Q: What is the target?

A: It is a Knr4/Smi1-like domain-containing protein from Oscillatoriales, possibly just one domain of it. The binder is a nanobody.

Q: The target sequence is: MNHILIQDSAHHPQLFVWNGAIPANRLQTWLEKRNLKLPNDLIELWEMTGGGELFESETILSPFGDRNLGDDIDSVNELHHTQGMTQEYLLFHIGTGLSAVRLTDGRYVTLSDSYQELSKFLTLADWYRDELRSEYGSRYKLDALLV

The starting nanobody is: QVQLQESGGGLVQAGGSLRLSCAASGNTVSRYIIGWYRQAPGKERELVASINRAAIINYADSVKGRFTISRDNAKNTVYLQMNSLKPEDTAVYYCAAADYRDYRDVGLSIGAYPYWGQGTQVTVSS

Here is the predicted structure of the unmutated complex.
Amino acid sequence: MNHILIQDSAHHPQLFVWNGAIPANRLQTWLEKRNLKLPNDLIELWEMTGGGELFESETILSPFGDRNLGDDIDSVNELHHTQGMTQEYLLFHIGTGLSAVRLTDGRYVTLSDSYQELSKFLTLADWYRDELRSEYGSRYKLDALLV
Amino acid sequence: QVQLQESGGGLVQAGGSLRLSCAASGNTVSRYIIGWYRQAPGKERELVASINRAAIINYADSVKGRFTISRDNAKNTVYLQMNSLKPEDTAVYYCAAADYRDYRDVGLSIGAYPYWGQGTQVTVSS
Repeated sequence: MNHILIQDSAHHPQLFVWNGAIPANRLQTWLEKRNLKLPNDLIELWEMTGGGELFESETILSPFGDRNLGDDIDSVNELHHTQGMTQEYLLFHIGTGLSAVRLTDGRYVTLSDSYQELSKFLTLADWYRDELRSEYGSRYKLDALLV
Repeated sequence: QVQLQESGGGLVQAGGSLRLSCAASGNTVSRYIIGWYRQAPGKERELVASINRAAIINYADSVKGRFTISRDNAKNTVYLQMNSLKPEDTAVYYCAAADYRDYRDVGLSIGAYPYWGQGTQVTVSS
């Protein structure tokens, strides 16, 4: 569970536009059809939120997204594969950068526009803190005290 | 809130080319799903092409292979390159923008787009 991301979502609902929870059995079927083994914290995030838009500009891609909206994980990954991203990566985030699961070991990585690895994270929480929250935290005053 | 301004319309001979521009101000164009629509006299406004935030593109069947939509984030502008123009392409061309929240609820319909430009006339003569 990515507690910091979920807390930010609860405290700042205008900044997190979620598609809605995905039933666990539906998500499991989606994974099995693709022979995917993904980190548990990403699966839990999808189960809770279904992916969506963060901070008005960052997209968490969805297994059940909309190609025309631009948050469908299958169509976005297909596009990037045609542009040279190798099959070892599954993008789960687009926005200021590209973020993927490296399928060989389940690590989270960020990729350059030429699909070279820039940063590496063990957990989704570390990724969120360093990739997104570091950029948006002060802009949206995410640490402000509740009074 | 985004403001949109079309340009590049005009009179062109059949078989010719035009490039339309949709310049955005007030916000960053890449935050929006952008659609080009056209309306011929006496007809309903119809989708021509769209580009979304992930750069995924759709075209109407009637323009596939002839028209190309693109986005230049540095210039905050979306383009419609129109090649092999036909008299039936004669219309007022509009660009429209919708954000993620607006579009998610309605899809590719005209009702999904709260922001519209004023339009630019394209006339294709034989």

Where do they meet?

A: Numbering each chain sequentially, the site includes target strand residues V17, E53, S57 and T59, a loop spanning D66 to D71, and helix residues S75 and V76. All structures and effects here are computed, with the predicted interface being assessed and nothing measured. Each trial mutates the best binder so far, called the reference.

Q: The first trial changes R to I at position 53 and A to S at position 55, in CDR2. R53 forms a salt bridge with target E53 and hydrogen bonds with S57 and T59, while A55 grazes target L79. What happens?

A: The pair is predicted to improve binding and becomes the reference. I53 packs against target T59, L69 and G70, with a backbone hydrogen bond to L69, while S55 still only grazes L79. Nonpolar packing may suit this spot better than charge, though neither mutation is tested alone.

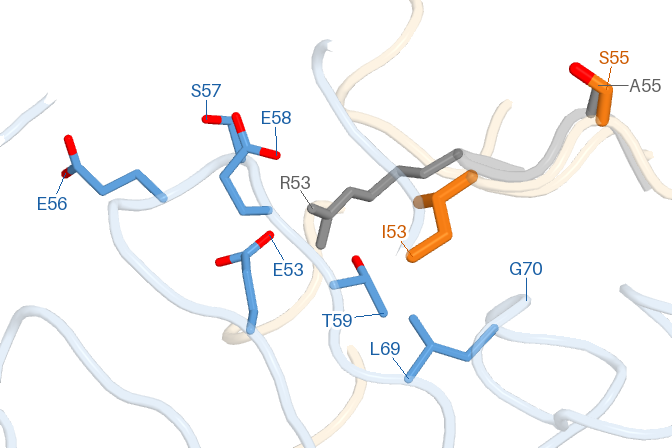
R to I at 53 and A to S at 55 near target T59, L69 and G70, with old side chains gray, new ones orange and target residues blue. Throughout, dashed lines are the polar contacts of just the one model drawn; some don't hold up in repeat predictions, and the text doesn't count them.

Q: Next come I to N at position 33, in CDR1, and I to L at position 53. Both isoleucines touch target L69.

A: This is computed to be strongly unfavorable. Both replacements barely reach the target, suggesting that a polar residue at 33, different branching at 53, or both loosen the fit around L69.

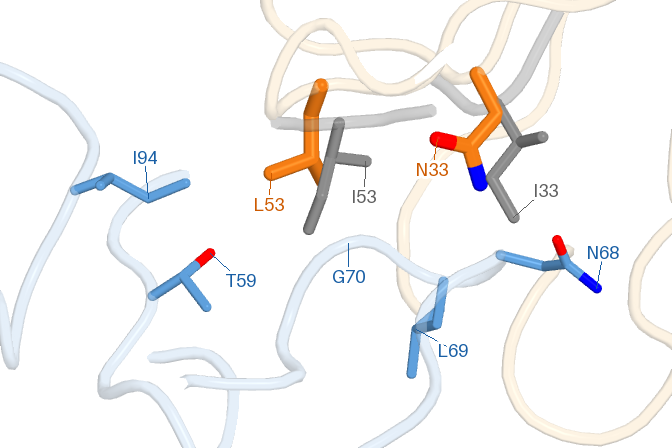
I to N at 33 and I to L at 53, near target T59, N68 and L69.

Q: What about R to L at position 31, in CDR1, with I to A at position 53? R31 contacts target E56, and I53 lies against target T59, L69 and G70.

A: Binding is predicted to be greatly impaired, and no reliable pose emerges. Alanine may be too small to replace isoleucine's packing.

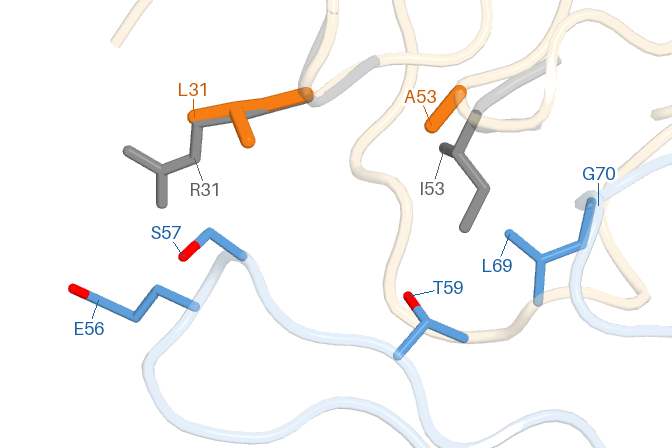
R to L at 31 and I to A at 53, overlaid on the reference pose near target E56 and L69.

Q: Now take R to L at position 31, D to S at position 102 and G to D at position 111. R31 contacts target E56, while the two CDR3 residues have no steady contact.

A: The trio is computed to be favorable and becomes the reference. L31 rests on target S57, while S102 and D111 remain unengaged. Binder Y103 and L108 lose some contacts, so the interface does not readily explain the gain. Tolerance of L31 does point toward A53 as the previous trial's problem.

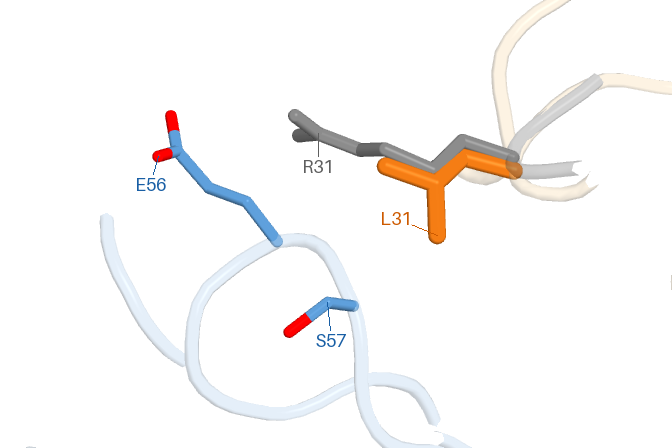
R to L at 31, beside target E56 and S57.

Q: How about A to S at position 54 and I to R at position 56? A54 sits against target G70, and I56 against target R67, S75 and V76.

A: They are predicted to impair binding severely, leaving no dependable pose. Arginine may be repelled by target R67, and serine may fit poorly against G70.

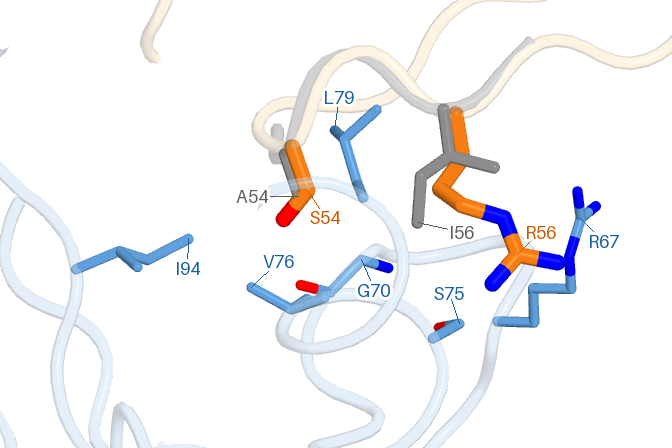
A to S at 54 and I to R at 56, overlaid on the reference pose near target R67, G70 and V76.

Q: Consider N to R at position 52, I to N at position 56 and Y to R at position 100. N52 hydrogen bonds to the backbone of target R67 and N68, and I56 touches target R67, S75 and V76. Y100 covers target V17, G52, E53, L69 and D71.

A: The set is computed to be highly unfavorable, with no convincing pose. Three contact residues change together, so the cause is unclear.

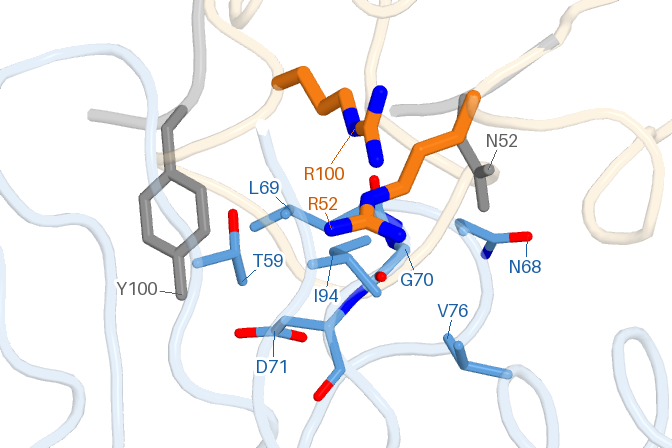
N to R at 52 and Y to R at 100, overlaid on the reference pose near target N68, L69 and D71.

Q: And I to N at position 33 with N to Q at position 58? I33 touches target L69, and N58 hydrogen bonds to target R67 and N68.

A: These are predicted to impair binding sharply, and the pose is uncertain. Asparagine at 33 is again suspect, although the longer glutamine could also misplace its hydrogen bonds.

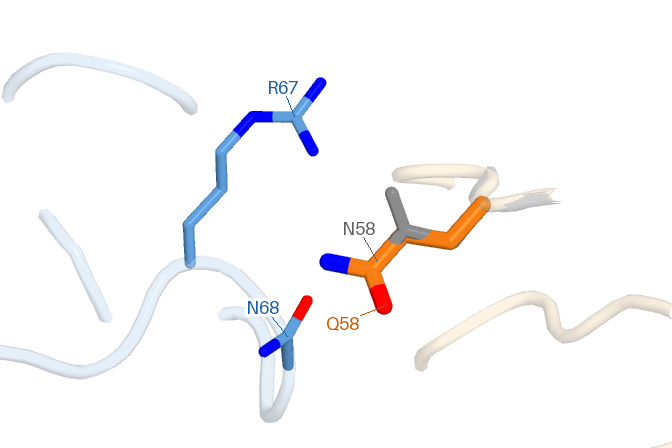
N to Q at 58, overlaid on the reference pose near target R67 and N68.

Q: Next are I to L at position 33 and D to T at position 99. I33 touches target L69, while D99 has no steady partner.

A: This is predicted to improve binding, and both mutations enter the reference. L33 only brushes target N68, and T99 has no lasting contact. Binder Y103 regains target D66 and binder L108 regains target N68, so the benefit may come indirectly from how CDR3 settles.

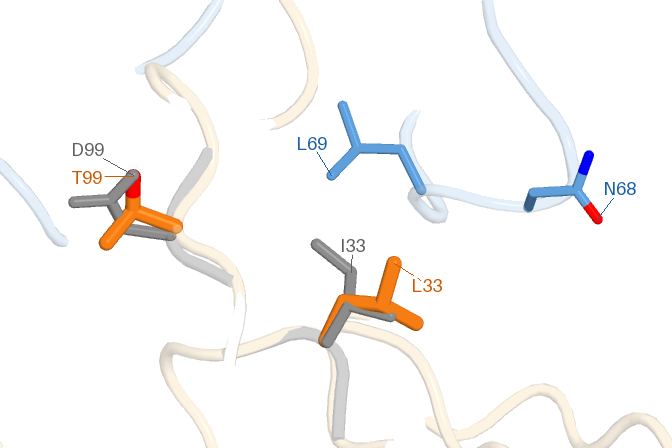
I to L at 33 and D to T at 99, with target N68 and L69.

Q: What of N to F at position 52 and I to L at position 53? N52 bonds to the backbone of target R67, and both residues lie against target L69 and G70.

A: The result is computed to be very unfavorable, without a trustworthy pose. Phenylalanine's side chain cannot make that hydrogen bond, and leucine may again fit poorly.

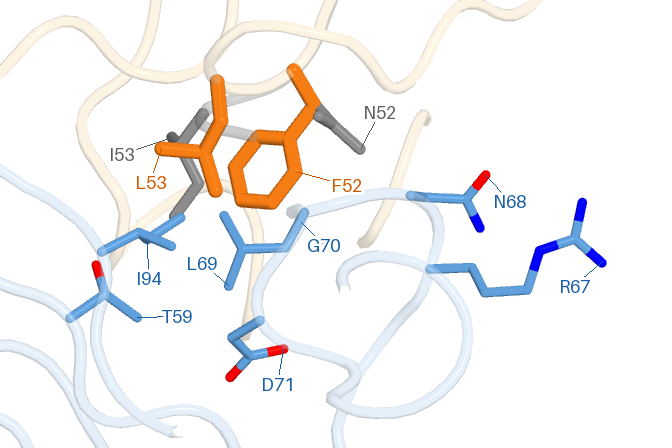
N to F at 52 and I to L at 53, overlaid on the reference pose near target R67, L69 and G70.

Q: Take L to W at position 31, N to A at position 52 and A to V at position 54. The old residues contact target S57, the R67 backbone and G70, respectively.

A: Together they are predicted to impair binding greatly, and no pose is well defined. Alanine lacks asparagine's hydrogen-bonding group, while the two larger residues may crowd the target.

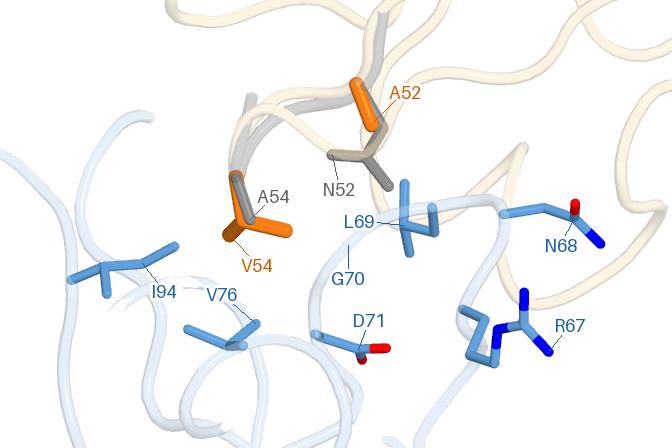
N to A at 52 and A to V at 54, overlaid on the reference pose near target R67 and G70.

Q: What about Y to F at position 100 and L to W at position 108? Besides its ring contacts, Y100 hydrogen bonds to target N19 and D71. L108 touches target N68.

A: The pair is computed to be roughly neutral, so the reference stays. F100 keeps the packing but loses both hydrogen bonds, and W108 still touches target N68. The ring may matter more than the hydroxyl, unless tryptophan offsets a loss.

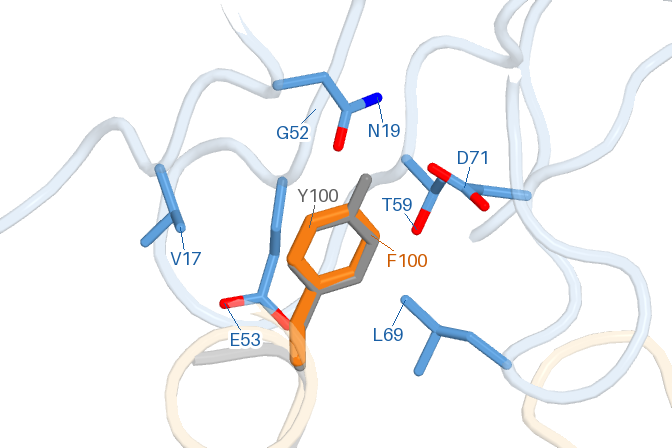
Y to F at 100, near target V17, N19, L69 and D71.

Q: Now come L to G at position 31, L to Y at position 33 and Y to K at position 100. L31 touches target S57, L33 brushes target N68, and Y100 spans target V17 to L69.

A: This is computed to be strongly unfavorable. The pose shifts and G31 hardly reaches the target. Y33 engages target L69, while K100 hydrogen bonds to target N19 and E53 and forms a salt bridge with D71. However, binder N52 loses its hold on the target loop, and the new bonds apparently cannot make up for that and the missing ring.

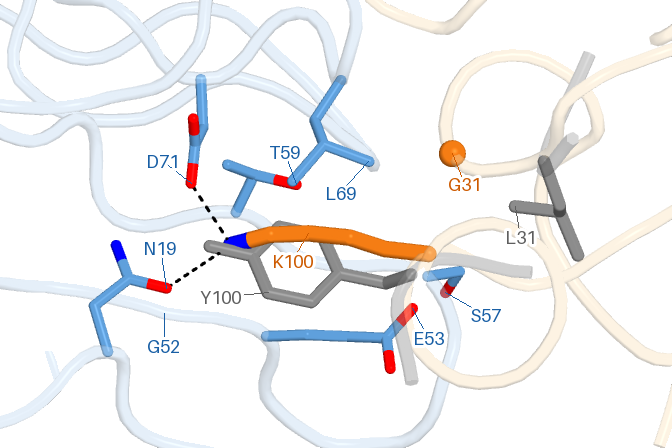
L to G at 31 and Y to K at 100, near target N19, E53, S57 and D71.

Q: How do L to I at position 31, L to R at position 33 and N to H at position 52 fare? L31 meets target S57, L33 grazes target N68, and N52 holds the target R67 backbone.

A: They are predicted to impair binding heavily, with no reliable pose. Arginine and histidine may be too bulky beside the target loop.

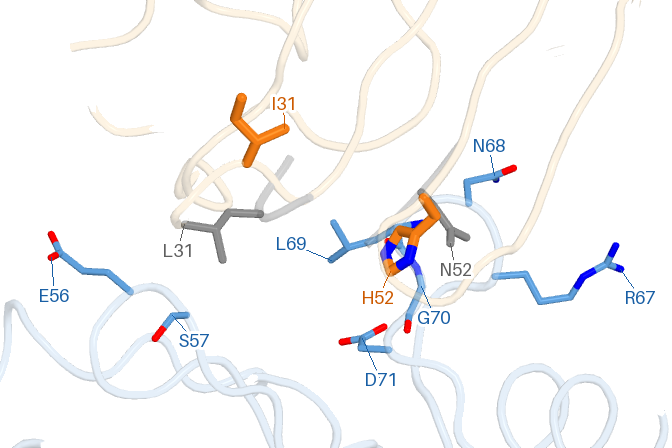
L to I at 31 and N to H at 52, overlaid on the reference pose near target S57, R67 and L69.

Q: And N to L at position 52 with Y to N at position 100? Both original residues touch target L69 and hydrogen bond nearby.

A: The combination is computed to be highly unfavorable, leaving the pose unresolved. Losing the amide at 52, the ring at 100, or both is a plausible cause.

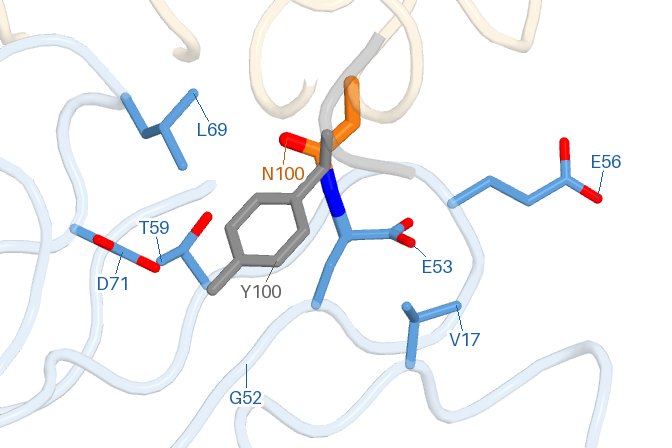
Y to N at 100, near target V17, E53, L69 and D71.

Q: Consider I to Y at position 53, Y to S at position 103 and R to L at position 104. I53 touches target T59, L69 and G70, Y103 contacts target D66, N68 and L69, and R104 bonds to target N19.

A: Binding is predicted to be severely impaired, with no credible pose. Tyrosine may overfill the space at 53, while the other mutations remove hydrogen-bonding reach.

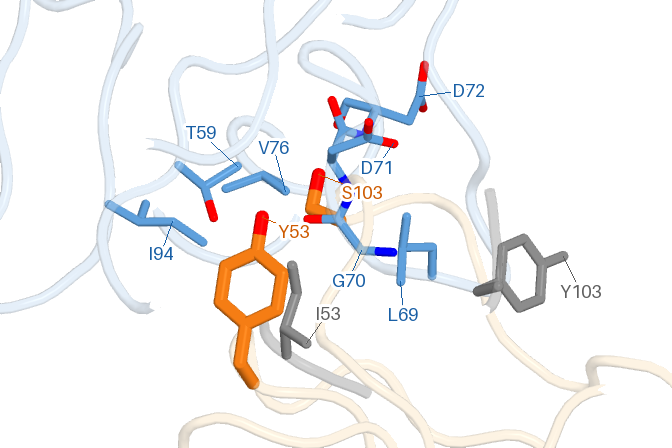
I to Y at 53 and Y to S at 103, overlaid on the reference pose near target T59, L69 and G70.

Q: What about L to G at position 33 and Y to S at position 100? L33 brushes target N68, and Y100 covers target V17, G52, E53, L69 and D71.

A: These are computed to be very unfavorable, and no pose is dependable. Such small residues probably leave gaps around the target loop.

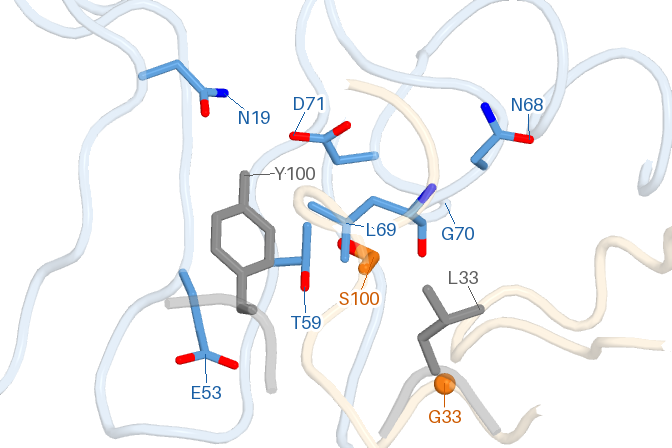
L to G at 33 and Y to S at 100, overlaid on the reference pose near target E53, N68 and L69.

Q: Which design is best overall?

A: The reference from the eighth trial, carrying L31, L33, I53, S55, T99, S102 and D111. It is predicted to bind far better than the start, with a confidently modelled interface.

Its sequence is: QVQLQESGGGLVQAGGSLRLSCAASGNTVSLYLIGWYRQAPGKERELVASINIASIINYADSVKGRFTISRDNAKNTVYLQMNSLKPEDTAVYYCAAATYRSYRDVGLSIDAYPYWGQGTQVTVSS

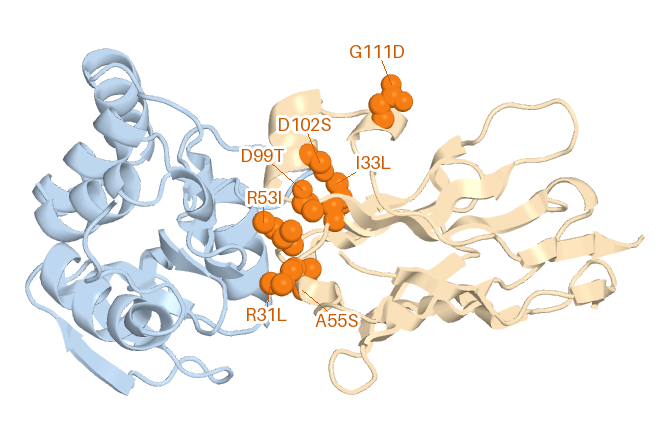
The final complex, with the target pale blue, the binder pale orange and side chains differing from the start as orange spheres.

Q: What does this target want from a binder?

A: The predictions favor a close fit around target L69 and G70. On the binder, that means N52 bonding to the target backbone, a branched nonpolar I53, a small A54, a nonpolar I56 and an aromatic ring at 100. Y103 and R104 add hydrogen bonds to target D66 and N19, and leucine suits positions 31 and 33.

The predictions disfavor designs that replace N52, resize or reshape I53, enlarge A54, put polar residues at 33 or 56, or remove the ring at 100, even for a salt bridge. Because mutations come in groups, each single-position preference remains an inference.